Engineer: A glutamate juts from a helix of our target, the CdiI immunity protein domain-containing protein from Erwiniaceae, right beside a hydrophobic patch. The binder is an antibody Fv.

The target is: MNRLQKWRICRKYSSLGSMIRVFFSPQDCDSFGETIEVITQSYQEVFPGKEAQQALKTQIKEMLETTDDVDLSKRMSLITEEEFNPVKWGETWRSFLLRVLAVLE

The starting design is: VH: EVQLVQSGAEVKKPGSSVKVSCKASGGNFKYRSFSWVRQAPGQGLEWMGAIQGKNGKANYAQKFQGRVTITADESTSTAYMELSSLRSEDTAVYYCARGFIKIGILNYWGQGTLVTVSS VL: NFMLTQPHSVSESPGKTVTISCTRSSGSIKKDFFQWYQQRPGSAPTTVIYELGIQLSGVPDRFSGSIDSSSNSASLTISGLKTEDEADYYCQSYDRSTGTVVFGGGTKLTVL

The predicted pose of the binder on its target:
């Protein structure tokens, strides 16, 4: 990906990238909970507004349209600034995103 | 429906101590922090310290170190703040606020407890 | 160990737009979480704005926040100003190095 393409992806998925960097940060996530579901519920408590949560849901659904898992991983690593690794949670990027999405639904 | 309900107003003499309670309902106690913030009449907000619900670890503003003790009881979902060696300048409304450990968010506030220190 | 500086008061007419500034004295304002609180007379503060990384989220439509890295400041902007917006407004940040919460001095908003 060139620099313009990277910038557009980070802009398009800014809510998703920010949510993961903050709530699933390796240094801070235990402050929000011990599971993906509890941490996502903590996000909802901080941002109870329908608009914020809808923006996040939309970005997750659009990211999940990425059919190639290698490309999905590259996009997710870009928007999270490589600060999160779902493997430590026993997840792929796809399974992680589906668990987050399930809480938001 | 997170609610924080504080104990009632108190009148204290200089040199004494006060202990204010803050009962939390409708939320996760373990994964939250409980801050104490005071506001003297006509003044701004002043953070005193916080306790982590998970491990009971407290952290204090330097100004209050040695005079303030913040504790929590997970079984009753209640946080406490005790301020000792009271002076007239400690007259203030004392708020508890619930938030998230290590990120400094204070998203729910109690109603406040007026503590008046007079001789 | 930093301070947050706010104007003591601001005023504007109903329907107009007002901006309240908050300047951090040292360290980057973008490095830590940043919040705005509204406090009406006789009431506890309530959160108006959360800053999540570089992204604004979780606020009423006419309230918005922004960060200016070059001036190391944050701004709360209230458009379509209503008389019910008359209150004290506090900015707040967190010092990760000391684990302490820092409040600005507060700004009294008057709606004339």
């Amino acid at each position: 990906m060139n620099r313009l393409q990277k910038w557009r992806i980070c802009r398009k998925y800014s809510s998703l990238g920010s949510m993961i960097r903050v709530f699933f940060s390796p240094q801070d996530c235990d402050s929000f909970g011990e599971t993906i579901e509890v941490i996502t519920q903590s996000y909802q408590e901080v941002f109870p507004g329908k608009e914020a949560q809808q923006a996040l849901k939309t970005q997750i659904k659009e990211m999940l349209e990425t059919t190639d898992d290698v490309d999905l991983s590259k996009r997710m690593s870009l928007i999270t600034e490589e600060e999160f690794n779902p493997v430590k949670w026993g997840e792929t990027w796809r399974s992680f995103l589906l668990r987050v999405l399930a809480v938001l639904e | 429906e997170v609610q924080l309900v504080q104990s009632g107003a108190e009148v204290k003499k200089p040199g004494s101590s006060v202990k204010v309670s803050c009962k939390a309902s409708g939320g996760n106690f373990k994964y939250r922090s409980f801050s104490w913030v005071r506001q003297a009449p006509g003044q701004g907000l002043e953070w005193m310290g916080a306790i982590q619900g998970k491990n009971g670890k407290a952290n204090y503003a330097q100004k209050f170190q040695g005079r303030v003790t913040i504790t929590a009881d997970e079984s009753t979902s209640t946080a406490y703040m005790e301020l000792s060696s009271l002076r007239s300048e400690d007259t203030a409304v004392y708020y508890c606020a619930r938030g998230f450990i290590k990120i400094g968010i204070l998203n729910y506030w109690g109603q406040g407890t007026l503590v008046t220190v007079s001789s | 160990n930093f301070m947050l500086t706010q104007p003591h008061s601001v005023s504007e007419s109903p329907g107009k737009t007002v901006t309240i500034s908050c300047t951090r004295s040292s360290g980057s304002i973008k490095k830590d979480f940043f919040q705005w609180y509204q406090q009406r007379p006789g009431s506890a503060p309530t959160t108006v704005i959360y800053e999540l990384g570089i992204q604004l989220s979780g606020v009423p439509d006419r309230f918005s926040g922004s960060i200016d890295s070059s001036s190391n400041s944050a701004s709360l902007t209230i458009s379509g100003l209503k008389t019910e917006d008359e209150a004290d407004y506090y900015c707040q940040s967190y010092d990760r190095s000391t684990g302490t919460v820092v409040f600005g001095g507060g700004t009294k908003l008057t709606v004339l």

How do they meet?

Analyst: That glutamate, target Glu45, pairs with heavy Arg32 and heavy Arg98, while CDR-H3 and the light chain cover target Val22, Phe32, Val46 and Phe47. Every structure and outcome here is computed, with nothing measured in a lab. Numbering is sequential along each chain, and residues without a heavy or light label are the target's.

Engineer: What does heavy Phe100Tyr + light Phe33Tyr + light Tyr50Trp do?

Analyst: Heavy Phe100, in CDR-H3, rests against target Phe32, Ser42, Glu45 and Val46. Light Phe33, in CDR-L1, touches Val22, and light Tyr50, in the framework, covers Val46 and Phe47. The mutant is predicted to bind about as tightly, so the start remains the working design. Heavy Tyr100 hydrogen-bonds to Glu45 and the Ser42 backbone, light Tyr33 bonds to Asp28, and light Trp50 also reaches Val22 and Phe23. Losses elsewhere, including heavy Lys30's salt bridge to Glu34, may offset these gains.

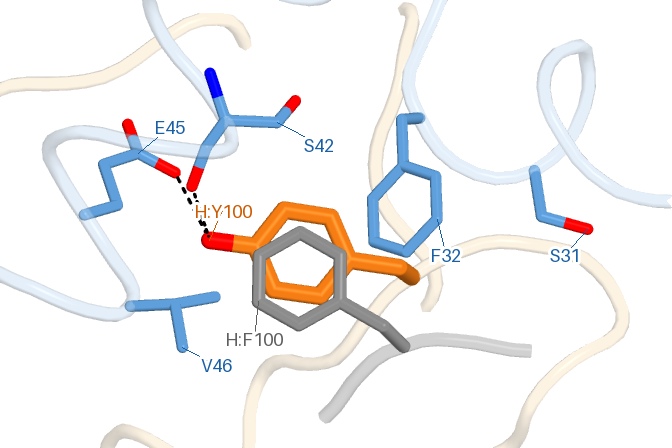
Heavy Phe100Tyr is shown with the old side chain gray, the new one orange, and target residues including Phe32, Ser42, Glu45 and Val46 blue. Dashes in these pictures mark polar contacts in a single prediction; the text goes by what most predictions agree on, which may be fewer bonds.

Engineer: And light Ile54Asn, in CDR-L2?

Analyst: The isoleucine has no lasting contact with the target. The swap is predicted to strengthen binding and enters the working design. The asparagine has none either, but light Gln55 now meets Ser15 and Phe47, and heavy Arg32 leans on Glu45, so the effect may be indirect.

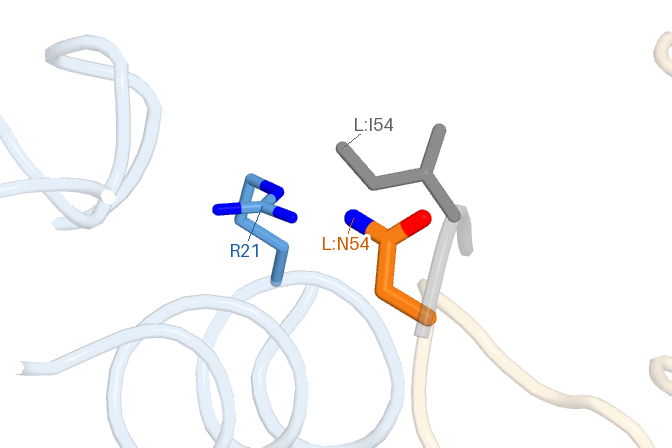
Light Ile54Asn is shown near target Arg21.

Engineer: What about heavy Asn107Leu, in CDR-H3?

Analyst: The asparagine hydrogen-bonds to the backbone of target Glu45. This mutant is predicted to bind more weakly and is dropped. Leucine touches Val46 but cannot make that bond, and heavy Arg98 loses its salt bridge to Glu45, which probably outweighs the new packing.

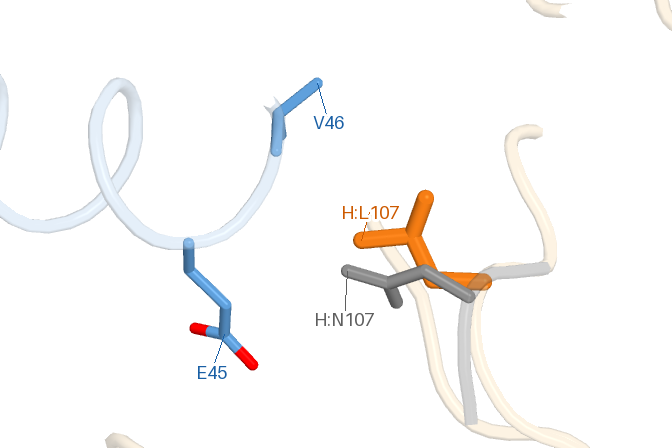
Heavy Asn107Leu is shown with target Glu45 and Val46.

Engineer: How does heavy Tyr31Arg fare?

Analyst: This CDR-H1 tyrosine lies along target Ser31 through Glu34 and hydrogen-bonds to Glu34. The mutant is expected to be a weaker binder, so tyrosine stays. Arginine only grazes the area, and heavy Lys30 loses its bridge to Glu34. A flat ring seems to suit this stretch better than a flexible charged chain.

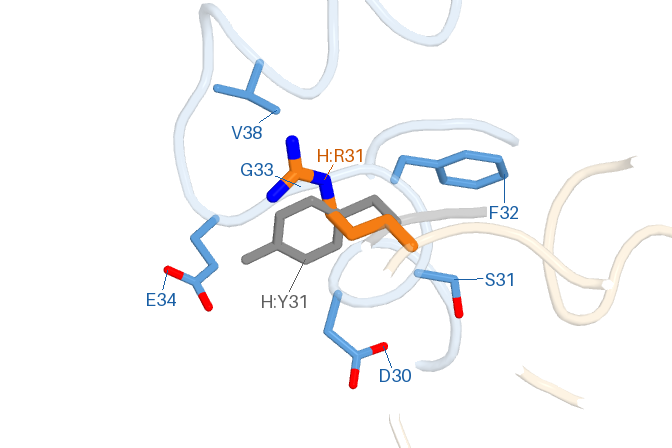
Heavy Tyr31Arg is shown with target Asp30 through Glu34 and Val38.

Engineer: Take heavy Lys102Pro + light Leu52Ile + light Leu56Thr.

Analyst: Heavy Lys102, in CDR-H3, forms a salt bridge with target Asp28. In CDR-L2, light Leu52 rests on Phe47 and light Leu56 skims it. Predicted binding is about the same, and the working design stands. Proline fits against Asp28, Ser31 and Phe32, and isoleucine adds Val22, perhaps making up for the lost charge pair.

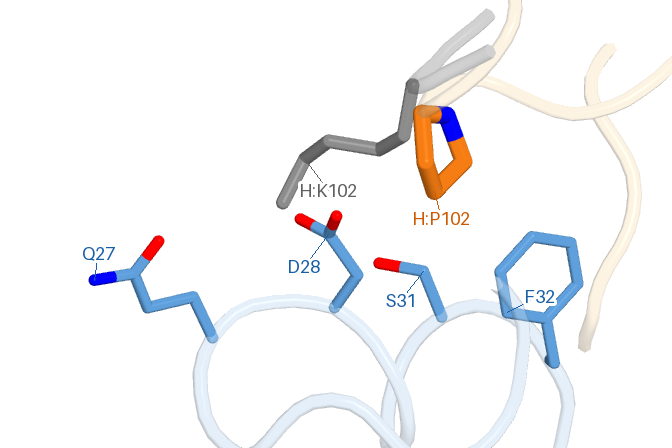
Heavy Lys102Pro is shown with target Gln27, Asp28, Ser31 and Phe32.

Engineer: And light Leu56Thr alone?

Analyst: The leucine only brushes target Phe47. The swap is predicted to leave binding essentially unchanged and is not kept. Threonine brushes the same ring, suggesting a peripheral position.

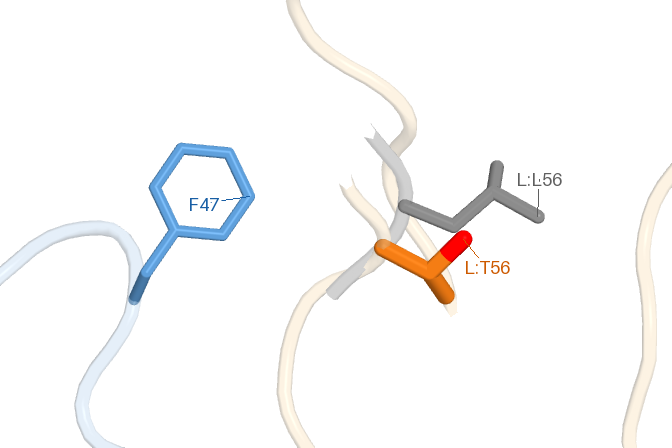
Light Leu56Thr is shown beside target Phe47.

Engineer: What happens with heavy Arg98Thr?

Analyst: From the base of CDR-H3, the arginine bridges to target Glu45. The swap is predicted to weaken binding, so arginine remains. Threonine makes no stable contact, and heavy Arg32 and heavy Tyr108 stop pressing on Glu45. It is probably too short, as well as uncharged.

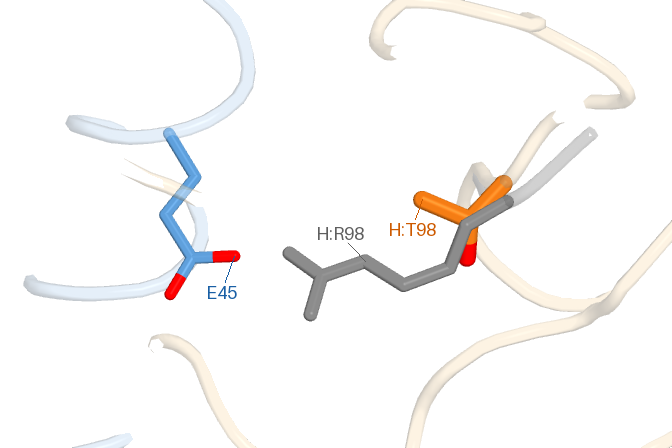
Heavy Arg98Thr is shown with target Glu45.

Engineer: And heavy Arg98Asn, at that same salt bridge?

Analyst: It is predicted to bind more weakly than the working design and is set aside. Asparagine does not engage the target, although heavy Tyr108 gains a bond to the Glu45 backbone. Polarity apparently cannot replace arginine's reach and charge.

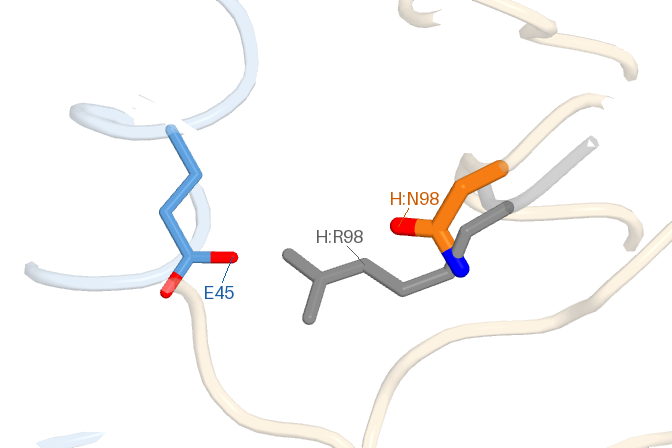
Heavy Arg98Asn is shown with target Glu45.

Engineer: What about heavy Arg32Lys + heavy Arg98Asn + heavy Asn107Thr?

Analyst: Heavy Arg32, in CDR-H1, and heavy Arg98 pair with target Glu45, while heavy Asn107 bonds to its backbone. The mutant is expected to be a weaker binder and is dropped. Lysine keeps its salt bridge and threonine hydrogen-bonds to Glu45, but heavy Asn98 hardly reaches it. That loss is a plausible cause, since it is unfavorable alone.

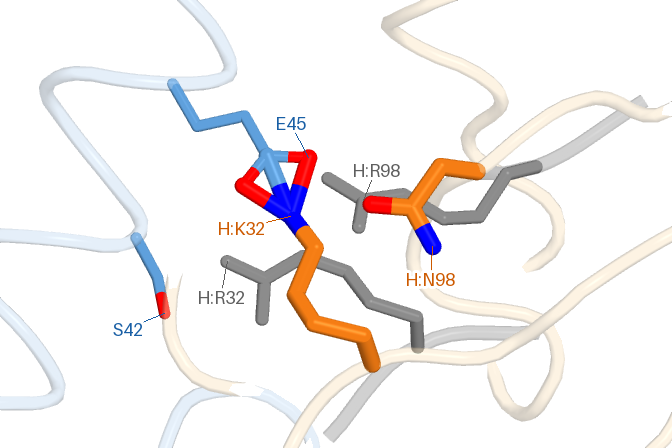
Heavy Arg32Lys and heavy Arg98Asn are shown with target Ser42 and Glu45.

Engineer: How about light Arg96Leu, in CDR-L3?

Analyst: In the working design this arginine only grazes target Asp28. The mutant is predicted to bind far more weakly, so arginine stays. Leucine finds no partner, and heavy Arg32 loses its packing against Glu45. Removing positive charge near an acidic loop may matter, but the contacts do not explain so large a drop.

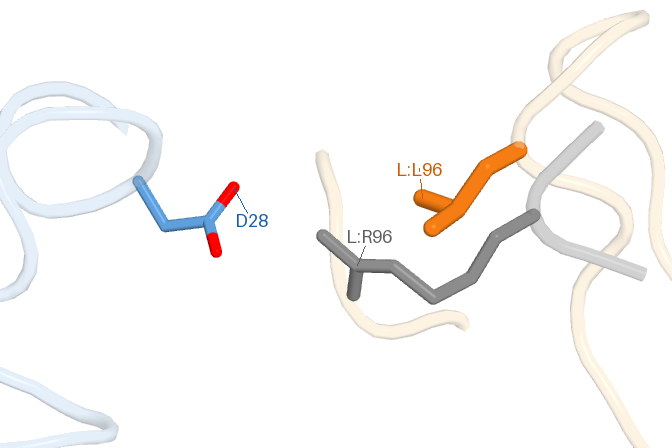
Light Arg96Leu is shown near target Asp28.

Engineer: And light Arg96Gln, from the same glancing contact?

Analyst: That swap is predicted to weaken binding and is not kept. Glutamine is polar but neutral and makes no lasting contact, which fits the idea that charge matters here.

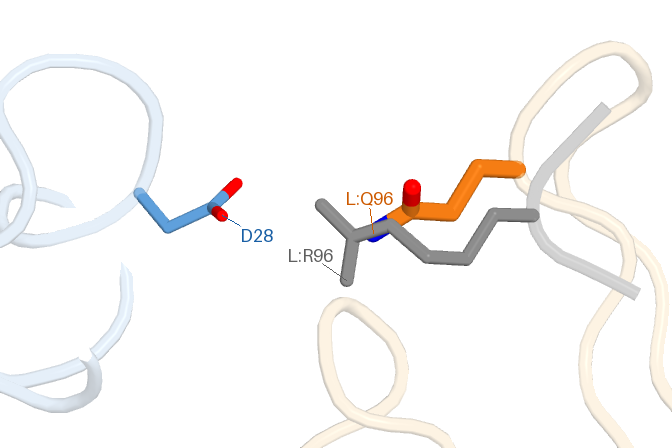
Light Arg96Gln is shown near target Asp28.

Engineer: Consider heavy Ile103Leu + heavy Asn107Leu + light Leu52Ile + light Leu56Thr.

Analyst: Heavy Ile103, in CDR-H3, touches target Phe32, and heavy Asn107 bonds to the Glu45 backbone. Light Leu52 sits on Phe47, which light Leu56 skims. The mutant is predicted to bind more tightly and becomes the working design. Heavy Leu103 spans Phe23, Phe32 and Val46, heavy Leu107 meets Glu45 and Val46, light Ile52 adds Val22, and light Thr56 still skims Phe47. Light Tyr50 also gains a bond to the Val46 backbone. Fuller hydrophobic coverage is the likely reason, though no single swap can take the credit. Heavy Asn107Leu is unfavorable alone, so its neighbors may matter.

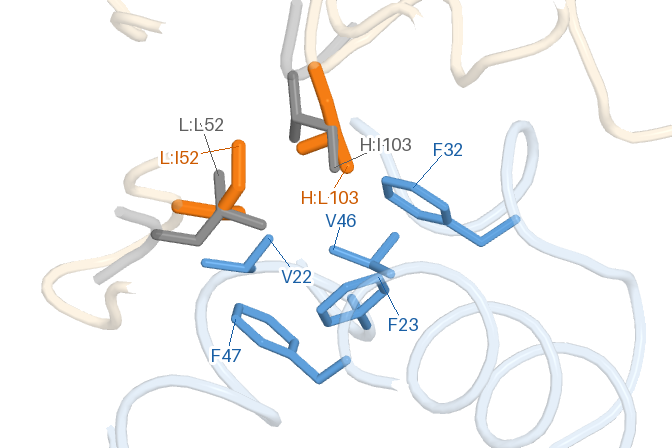
Heavy Ile103Leu and light Leu52Ile are shown with target Val22, Phe23, Phe32, Val46 and Phe47.

Engineer: What of heavy Phe100Tyr + heavy Ile101Met + light Tyr50Asn + light Gly53Arg?

Analyst: Heavy Phe100 sits among target Phe32, Ser42, Glu45 and Val46, and heavy Ile101 brushes Ser31. Light Tyr50 rests on Val46 and bonds to its backbone, while the backbone of light Gly53, in CDR-L2, bonds to Ser18. This mutant is expected to be a weaker binder and is discarded. Heavy Tyr100 bonds to Ser42 and Glu45, light Asn50 keeps only the backbone bond, and the methionine and arginine find no partners. The binder shifts and heavy Arg98 loses its salt bridge, which may explain the result without singling out a swap.

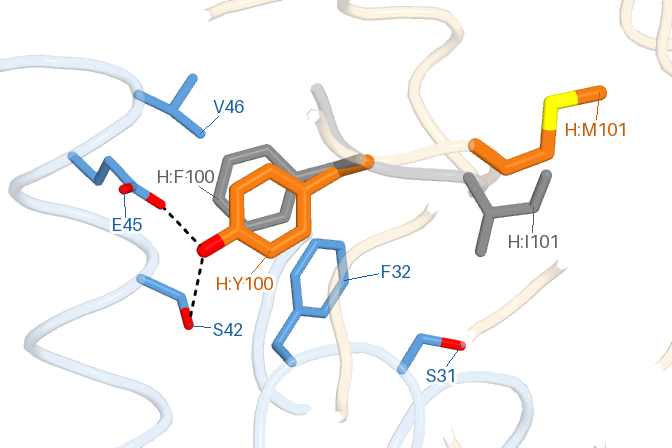
Heavy Phe100Tyr and heavy Ile101Met are shown with target Ser31, Phe32, Ser42, Glu45 and Val46.

Engineer: And light Gly99Asp, in CDR-L3?

Analyst: The glycine does not engage the target. Predicted binding stays about level, so the working design is unchanged. Aspartate also sits clear, and a salt bridge between heavy Lys54, in CDR-H2, and Asp30 appears without evident benefit.

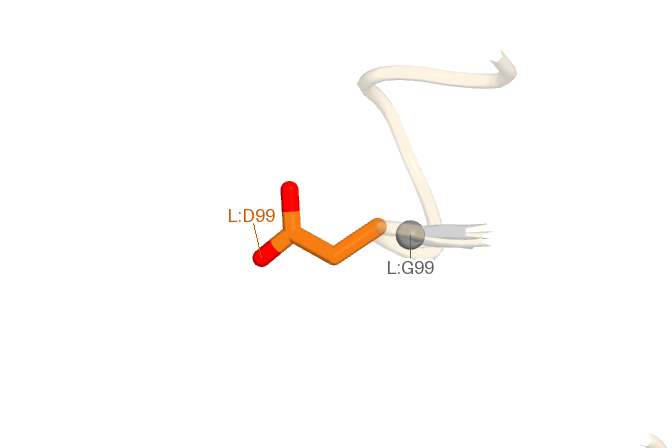
Light Gly99Asp is shown with no target residue close enough to draw.

Engineer: What does light Phe34Ile + light Ile52Leu + light Thr56Pro do?

Analyst: Light Phe34, in CDR-L1, has no stable target contact, light Ile52 covers Val22 and Phe47, and light Thr56 skims Phe47. Together the swaps are predicted to weaken binding, and none is kept. Light Ile34 stays clear and proline still skims Phe47, but leucine gives up Val22. Light Arg96 also loses the salt bridge to Asp28 that it makes in the working design. Either loss could contribute.

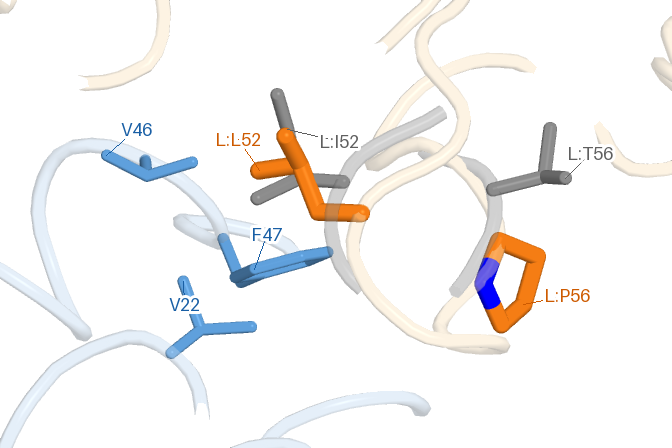
Light Ile52Leu and light Thr56Pro are shown with target Val22, Val46 and Phe47.

Engineer: How does heavy Leu107His fare?

Analyst: The leucine lies against target Glu45 and Val46. The mutant is predicted to bind more weakly, so leucine stays. Histidine keeps Glu45 but loses Val46, suggesting that its polar ring suits the hydrophobic patch less well.

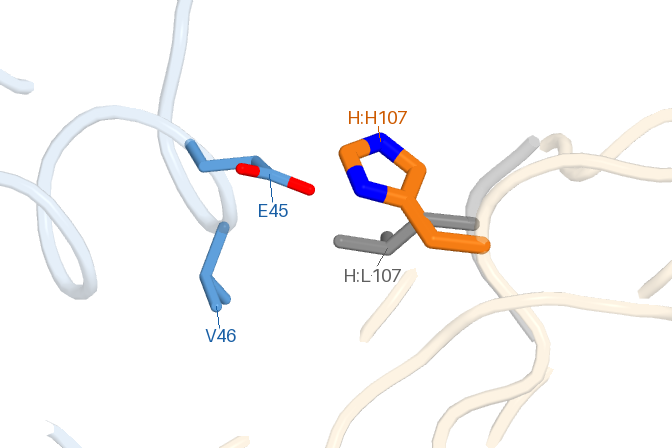
Heavy Leu107His is shown with target Glu45 and Val46.

Engineer: What about light Arg96Tyr?

Analyst: The arginine pairs with target Asp28. This mutant is expected to be a weaker binder and is dropped. Tyrosine makes no lasting contact, and new polar contacts elsewhere apparently fail to compensate for the missing charge.

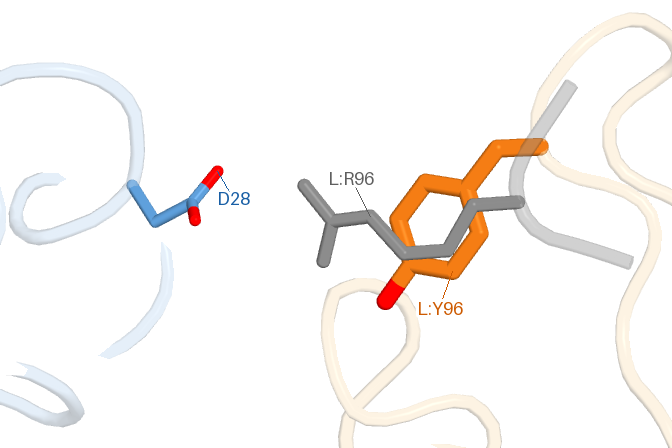
Light Arg96Tyr is shown near target Asp28.

Engineer: And heavy Lys30Arg + heavy Ile101Phe + heavy Lys102Pro?

Analyst: Heavy Lys30, in CDR-H1, grazes target Glu34, and heavy Ile101 grazes Ser31. Heavy Lys102 rests on Asp28 and Ser31, now without a salt bridge. The mutant is predicted to bind more tightly and becomes the working design. Arginine and phenylalanine make no stable contact, while proline fits against Asp28, Ser31 and Phe32, and heavy Lys54 bridges to Asp30. Proline may stiffen the loop with no charge pair to sacrifice this time, but its contribution is not isolated.

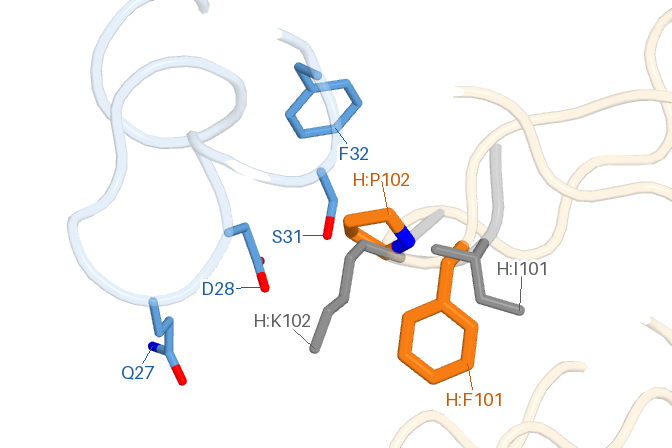
Heavy Lys102Pro and heavy Ile101Phe are shown with target Gln27, Asp28, Ser31 and Phe32.

Engineer: Which design comes out best overall?

Analyst: This one, which carries heavy Lys30Arg + Ile101Phe + Lys102Pro + Ile103Leu + Asn107Leu and light Leu52Ile + Ile54Asn + Leu56Thr. It is predicted to bind far more tightly than the start, with a confidently modelled interface.

Its sequence is: VH: EVQLVQSGAEVKKPGSSVKVSCKASGGNFRYRSFSWVRQAPGQGLEWMGAIQGKNGKANYAQKFQGRVTITADESTSTAYMELSSLRSEDTAVYYCARGFFPLGILLYWGQGTLVTVSS VL: NFMLTQPHSVSESPGKTVTISCTRSSGSIKKDFFQWYQQRPGSAPTTVIYEIGNQTSGVPDRFSGSIDSSSNSASLTISGLKTEDEADYYCQSYDRSTGTVVFGGGTKLTVL

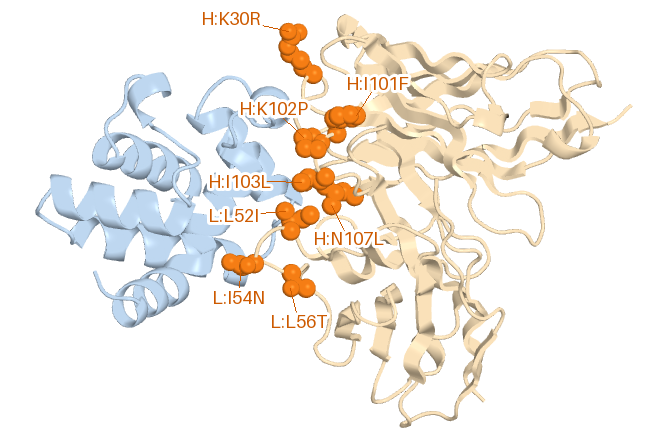
The whole final complex is shown with the target pale blue, the binder pale orange, and side chains that differ from the start as orange spheres.

Engineer: So what does this target want from a binder?

Analyst: The predictions favor long, positive side chains facing its acids: heavy Arg32 and heavy Arg98 at Glu45, light Arg96 at Asp28, and heavy Lys54 at Asp30. They favor rings at heavy Tyr31, along Asp30 through Glu34, and at heavy Phe100 and light Tyr50, around Val46. Compact nonpolar residues at heavy Pro102, heavy Leu103, heavy Leu107 and light Ile52 complete the cover over Val22, Phe32, Val46 and Phe47, though their gains appear only in combinations. At the rim, polar light Asn54 and light Gln55 meet Ser18 and Tyr43, respectively.

The predictions argue against neutral replacements for heavy Arg98 or light Arg96, arginine in place of heavy Tyr31, histidine in place of heavy Leu107, and new contacts that come at the cost of heavy Arg98's salt bridge to Glu45.